# Antibody Fv variants against a bacterial DUF4926 domain-containing protein

The starting design was an antibody Fv lying across the strands and an adjoining loop of a bacterial DUF4926 domain-containing protein.

Target: MKFKLLETVVLTKDLKQYGLKRGDLGAIVEIYGSHNYEVEFVTADGHTQALVELNERDLRPVESRDIVSVRSLQATV

Starting design: VH: QVQLVQSGAEVKKPGASVKVSCKASGYTSRTRKIHWVRQAPGQGLEWMGYIFIYYGIPKYNEKFRGKATMTSDTSASTAYMELSSLRSDDTAVYYCARQAPGEGGWAYWGQGTTVTVSS VL: DIVMTQSPSTLSASVGDRVTITCKASQDILDNLAWYQQKPGKAPKLLISDASSLQSGVPSRFSGSGSGTEFTLTISSLQPDDFATYFCQQDLDQPKTFGQGTKLEIK

A model of the two together, with the target as the first chain:
């Protein structure tokens, strides 16, 4: 098991259907066996942008040399 | 203790719609996800999609987009699946199912709801 | 879609036999493989998750093995209660897909 409940993780690919991009931060909210997780992505005001089942290969841990930055969601058409 | 209880059997004519319910008890998490699975007579199992009961957010298998509409009632802890424009090949048993915390497999299944579409 | 192919489709065996059912995935699914037992008129029952993890309350004569694209379910000494249909399921990616089933019949 690579990640723990409530761990902050970094998305390693774009998830266009959810408006998410590589580098976005999420939290582990469910664990499904050894390799799959439910990951919650929230906006700064606490609203859930997405709840997505992801494989550990779609995620990486936050690393000590990461610079955490802010990305605003684009207005949708 | 987690338990999934489904609504009773339905007999419908072609062109009608049906709404199947799945009441989840025993665990009340906002991340509670209920899967829907179809099994036509004598056939295998087919995943239709899921819904988060608390958020009301569905995810569909594209094969069933437009046929199935998944909704939820958070206060009743119930997931619903509505099948529209029924055809004879929609005759099947429809199951709801859920993973146990920490598990990859689906440990909890409803008893199934038989939907029969006949003229 | 990840295609799951089971073999055999039907298996005839006697009480006390060791039986093996195989499941092949069309692409690498790691160990994201579950096995279910289904009896007529009943919902599927989870036996094995993560390819080899035995579900609580499942008899130890059931075991699972494999990773990647090939998986097996083994019943070491078949009991009368084990005559049923068995399904594998990949739980790596959506759509979640099942094998077509293996019917285990009494010889």

Numbering is sequential along each chain. Heavy R30, heavy K33 and light K96 formed salt bridges with target glutamates, while heavy F52 and Y55 covered target L51. The light chain also met target H35, N36 and N55. All structures and changes in binding here were predicted, not measured.

## Heavy Y27M + T31N

Heavy Y27 had no lasting target contact, whereas T31 lay against target V29 and hydrogen-bonded to target E30. The variant ranked worse than the start. Methionine made no steady contact either, and asparagine only grazed the surface. Losing threonine's fit was the likelier cause, though neither replacement was tested alone.

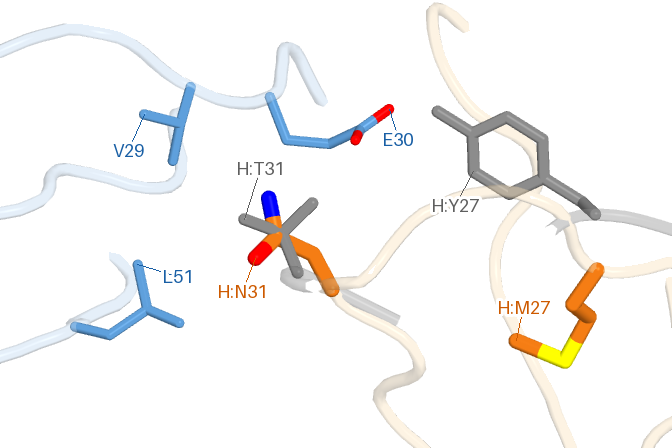
Heavy T31N + Y27M with target V29, E30 and L51 (old side chains gray, new orange, target blue). In every panel, a dashed line is a polar contact in that particular model; a bond that most other predictions lack is treated as absent in the text.

## Light N32S

Light N32 brushed target H35, N36 and N55. Serine ranked better, and this variant became the incumbent. It too hardly touched the target, but hydrogen bonds appeared between heavy Y50 and target E53, and between light D28 and target R57. A smaller side chain may have let the Fv settle differently.

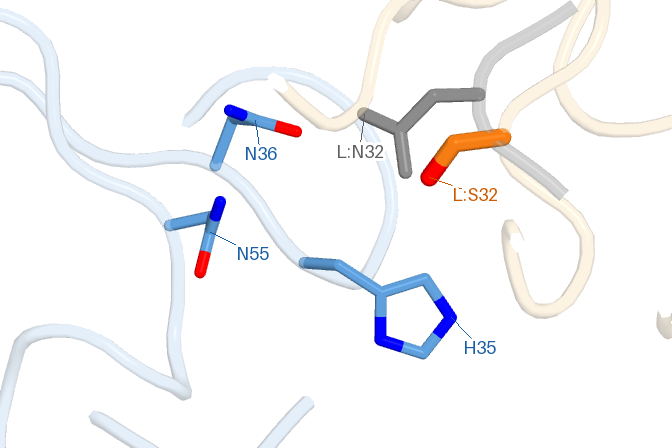
Light N32S beside target H35, N36 and N55.

## Heavy T31R + K33V

In the incumbent, heavy T31 rested on target L51, and heavy K33 paired with target E38 and E53. Replacing both ranked worse. Arginine reached target V29, while valine lost the salt bridges and only skimmed target Y32. Either replacement could have been responsible.

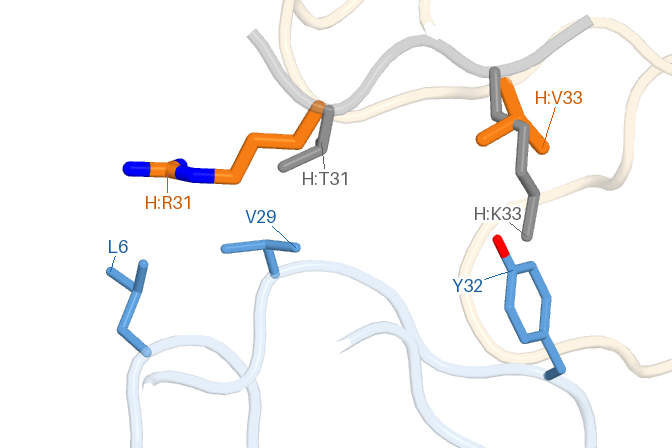
Heavy T31R + K33V with target L6, V29 and Y32, the old binder overlaid on the new pose.

## Heavy I57M + light D91N

Heavy I57 scarcely reached target Y18, and light D91 sat near the similarly charged target E53. The pair ranked better and was carried forward. Methionine lay against target T48 and A50, and light N91 made a backbone hydrogen bond with target N36. Added packing and reduced repulsion may both have helped.

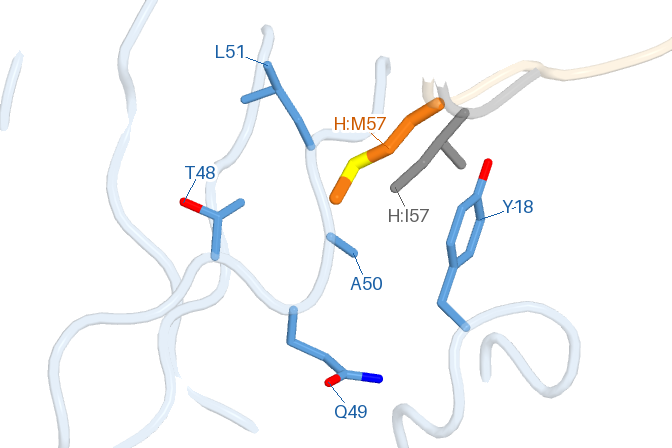
Heavy I57M with target Y18 and T48 to L51.

## Heavy Q99K

Heavy Q99 leaned on target Y32. Lysine ranked level with the incumbent and was not kept. It retained that contact and added a salt bridge to target E53, but heavy Y50 lost hold of the same glutamate, perhaps cancelling the gain.

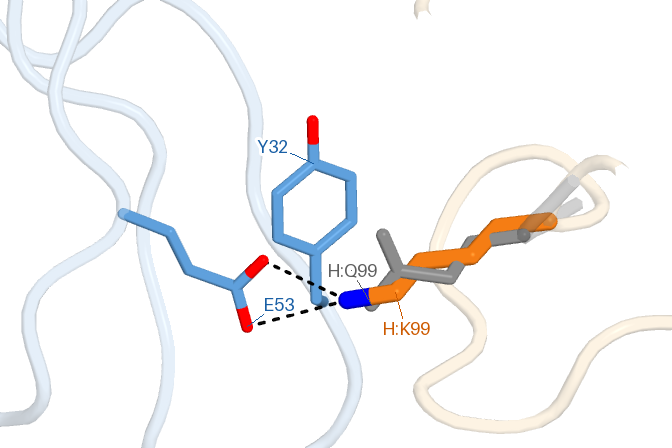
Heavy Q99K beside target Y32 and E53.

## Light L30D + L92D

Light L30 touched target H35 and R57, and light L92 made backbone hydrogen bonds with target N36 and N55. The ranking hardly moved, so the incumbent stayed. Light D92 bonded to target N55 and paired with target R57, while light D30 approached the acidic target E56. Attraction and repulsion may have balanced.

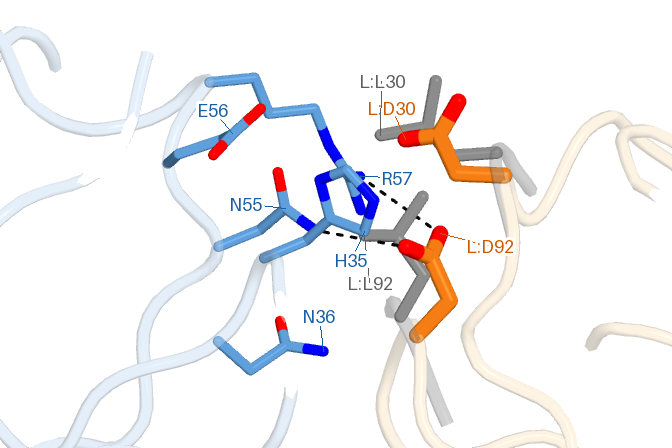
Light L30D + L92D with target H35, N36, N55, E56 and R57.

## Heavy G102L

Heavy G102 hydrogen-bonded, backbone to backbone, with target I31 and G33. The variant ranked about the same and was set aside. Leucine preserved those bonds and added packing against target I31, suggesting that the main chain mattered most here.

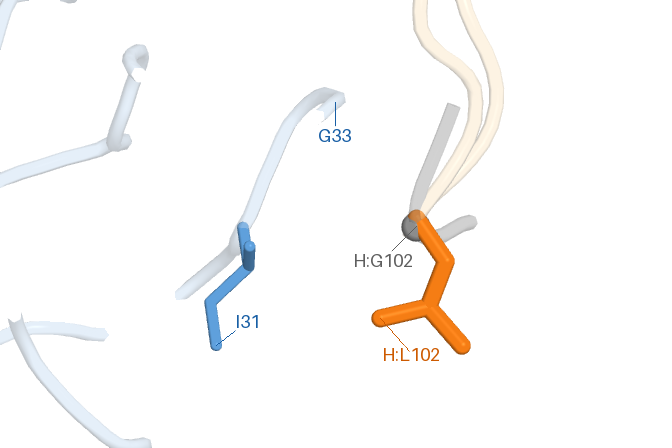
Heavy G102L beside target I31 and G33.

## Heavy Y50L

Heavy Y50 lay against target E53 and hydrogen-bonded to its backbone. With leucine the rank was essentially unchanged, and tyrosine stayed. Leucine made no lasting contact, so the tyrosine's interactions appeared dispensable in this background.

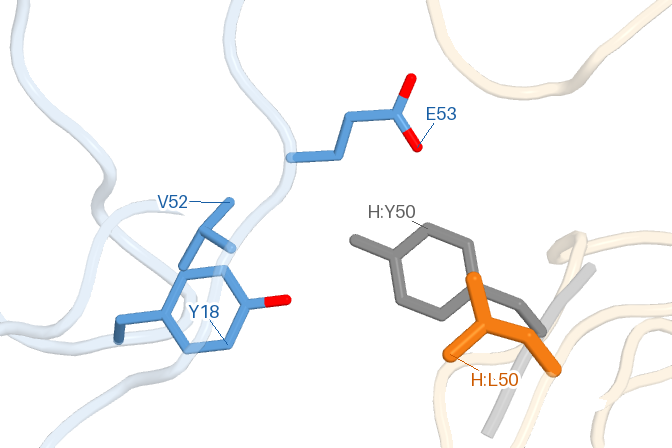
Heavy Y50L with target Y18, V52 and E53.

## Heavy F52L + light K96A

Heavy F52 covered target E38 and L51, and light K96 formed a salt bridge with target E53. This variant roughly tied with the incumbent and was not adopted. Leucine still touched target L51, while alanine lost the bridge. Neither ring nor charge seemed essential, although opposing effects could have been hidden.

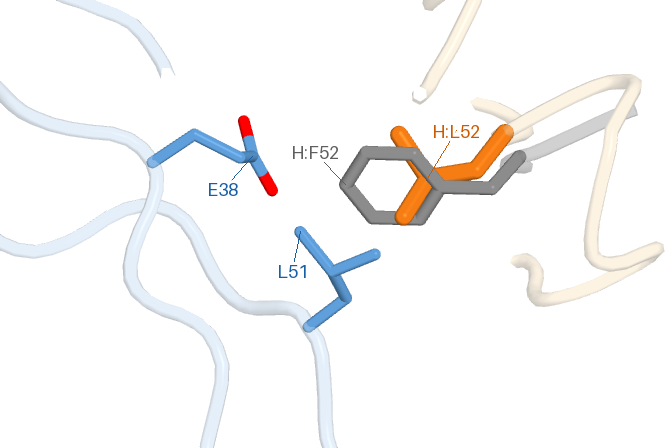
Heavy F52L beside target E38 and L51.

## Heavy K33P

Heavy K33 rested on target Y32 and formed salt bridges with target E38 and E53. Proline ranked better, giving a new incumbent. It made little contact itself, but target E30 gained a hydrogen bond from heavy S29 and a salt bridge from heavy R32. Proline restricts the backbone and may have favored a loop shape worth more than the lost bridges.

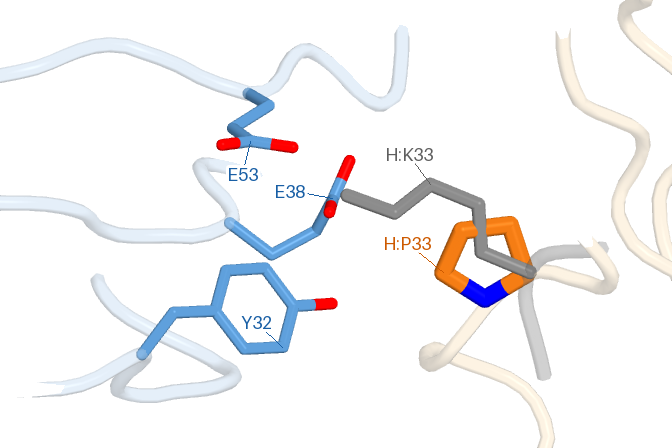
Heavy K33P with target Y32, E38 and E53.

## Heavy Y50I

Heavy Y50 now only brushed target Y18, E38, L51 and E53. The replacement ranked worse. Isoleucine grazed target Y32, and heavy R32 lost its bridge to target E30. Since leucine had been tolerated earlier, the cost may have come from isoleucine's branching near the backbone or from the new proline background.

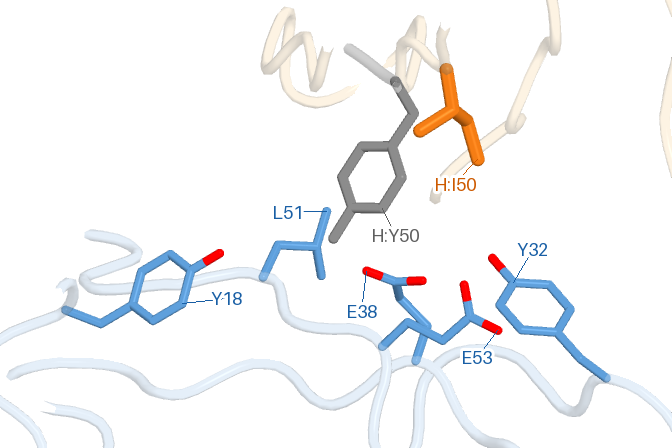
Heavy Y50I with target Y18, Y32, E38, L51 and E53.

## Heavy Y55G

Heavy Y55 lay across target T48 and L51. Removing its side chain ranked worse. Glycine held no steady contact, and heavy M57 also lost target T48, suggesting that the ring supported a shared patch of packing.

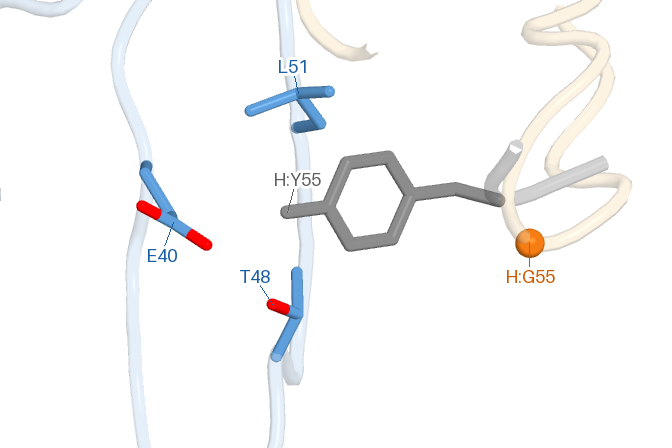
Heavy Y55G beside target E40, T48 and L51.

## Heavy M57I + Q99N

Heavy M57 touched target T48 and A50, and heavy Q99 touched target Y32. The result ranked worse than the incumbent. Asparagine kept the tyrosine contact, but isoleucine no longer engaged the target. That pointed to the loss of methionine's reach, without isolating it.

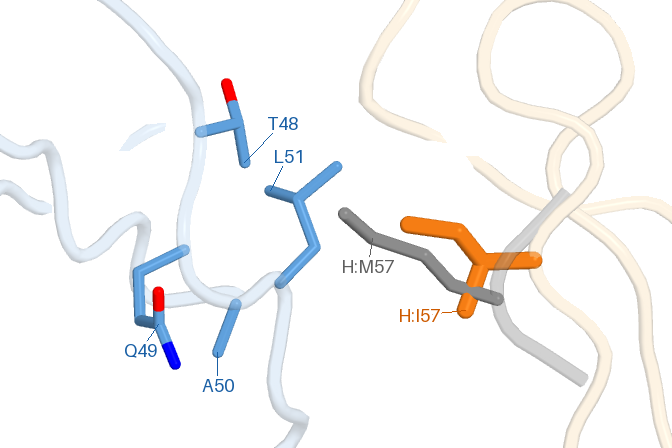
Heavy M57I with target T48, Q49, A50 and L51.

## Light L30Y

Light L30 sat against target H35 and R57. Tyrosine made no real difference to the rank and was not retained. It kept the histidine contact, while light D28 lost its bridge to target R57. This edge of the interface seemed tolerant.

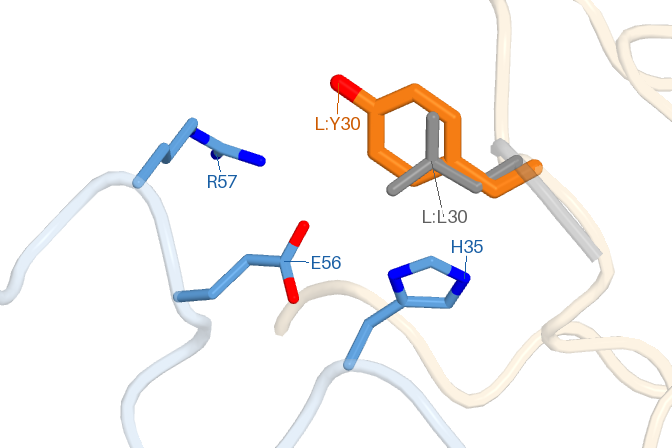
Light L30Y beside target H35, E56 and R57.

## Light Q94E

Light Q94 only just reached target E53. The variant ranked alongside the incumbent, which stayed. Glutamate brought like charges together, and target R57 switched partners from light D28 to light D93. Any repulsion was apparently small or offset.

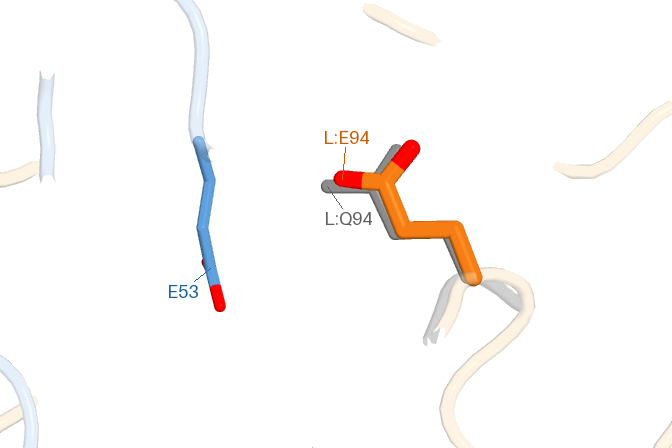
Light Q94E near target E53.

## Heavy G104N

Heavy G104 skimmed target Y32 and G33. Asparagine ranked neither better nor worse, so glycine remained. The new side chain rested on target Y32, apparently fitting without adding much.

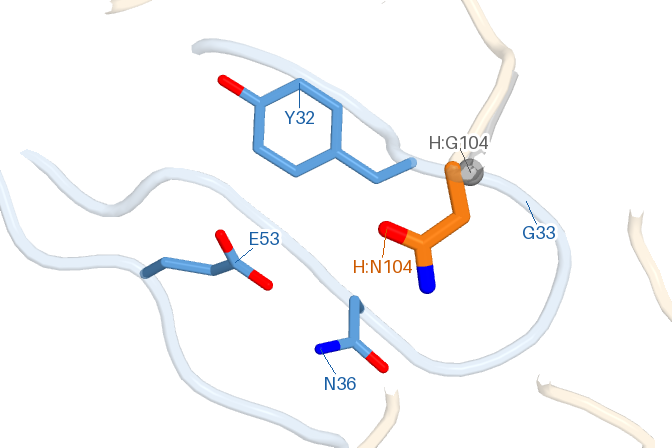
Heavy G104N with target Y32, G33, N36 and E53.

## Heavy G104F

The same glycine, lightly touching target Y32 and G33, was replaced by phenylalanine. This ranked far worse. The ring contacted target M1, I31, Y32 and G33, but heavy S29 lost its bond to target E30 and heavy T31 lost packing. Given that asparagine was tolerated, the larger ring probably forced the interface to shift.

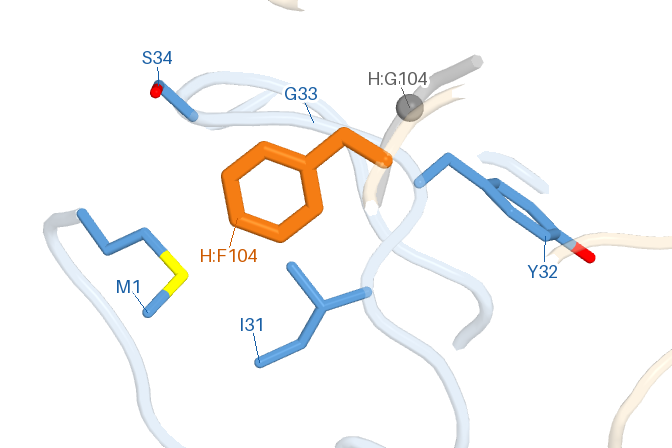
Heavy G104F with target M1 and I31 to S34, the old binder overlaid on the new pose.

## Heavy K33P + I57M with light N32S + D91N

The best design carried these four replacements and ranked far better than the start, with a confidently predicted interface.

Final design: VH: QVQLVQSGAEVKKPGASVKVSCKASGYTSRTRPIHWVRQAPGQGLEWMGYIFIYYGMPKYNEKFRGKATMTSDTSASTAYMELSSLRSDDTAVYYCARQAPGEGGWAYWGQGTTVTVSS VL: DIVMTQSPSTLSASVGDRVTITCKASQDILDSLAWYQQKPGKAPKLLISDASSLQSGVPSRFSGSGSGTEFTLTISSLQPDDFATYFCQQNLDQPKTFGQGTKLEIK

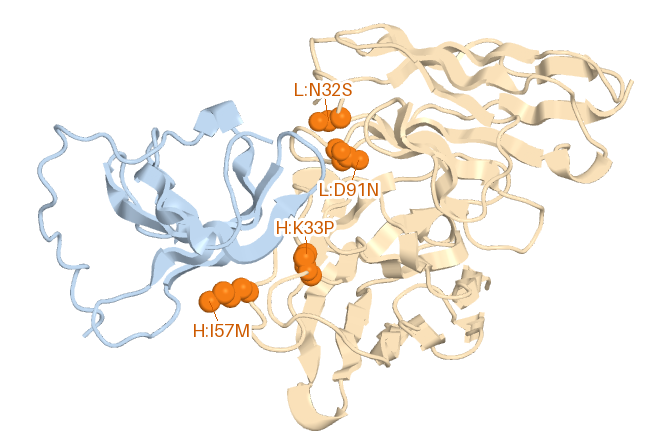
The final complex, with the target pale blue, the binder pale orange and side chains differing from the start as orange spheres.

## What this target wants from a binder

The predictions favored a heavy-chain loop gathered around target E30, with heavy S29, T31 and R32 supplying hydrogen bonds and positive charge, and proline at heavy 33. They also favored an aromatic ring at heavy 55 and a long, flexible hydrophobic side chain at heavy 57, covering target T48, A50 and L51. Backbone bonds from heavy 102 and light 91 and 92 held the stretch from target I31 to N36. Small serine was preferred at light 32, and neutral asparagine at light 91 was favored in company with heavy M57.

The predictions argued against a bulky ring at heavy 104, glycine at heavy 55 and isoleucine at heavy 50, and both variants that replaced heavy T31 ranked worse. Despite the acidic surface, another lysine near target E53 brought no predicted gain, so fit appeared to matter more than added charge.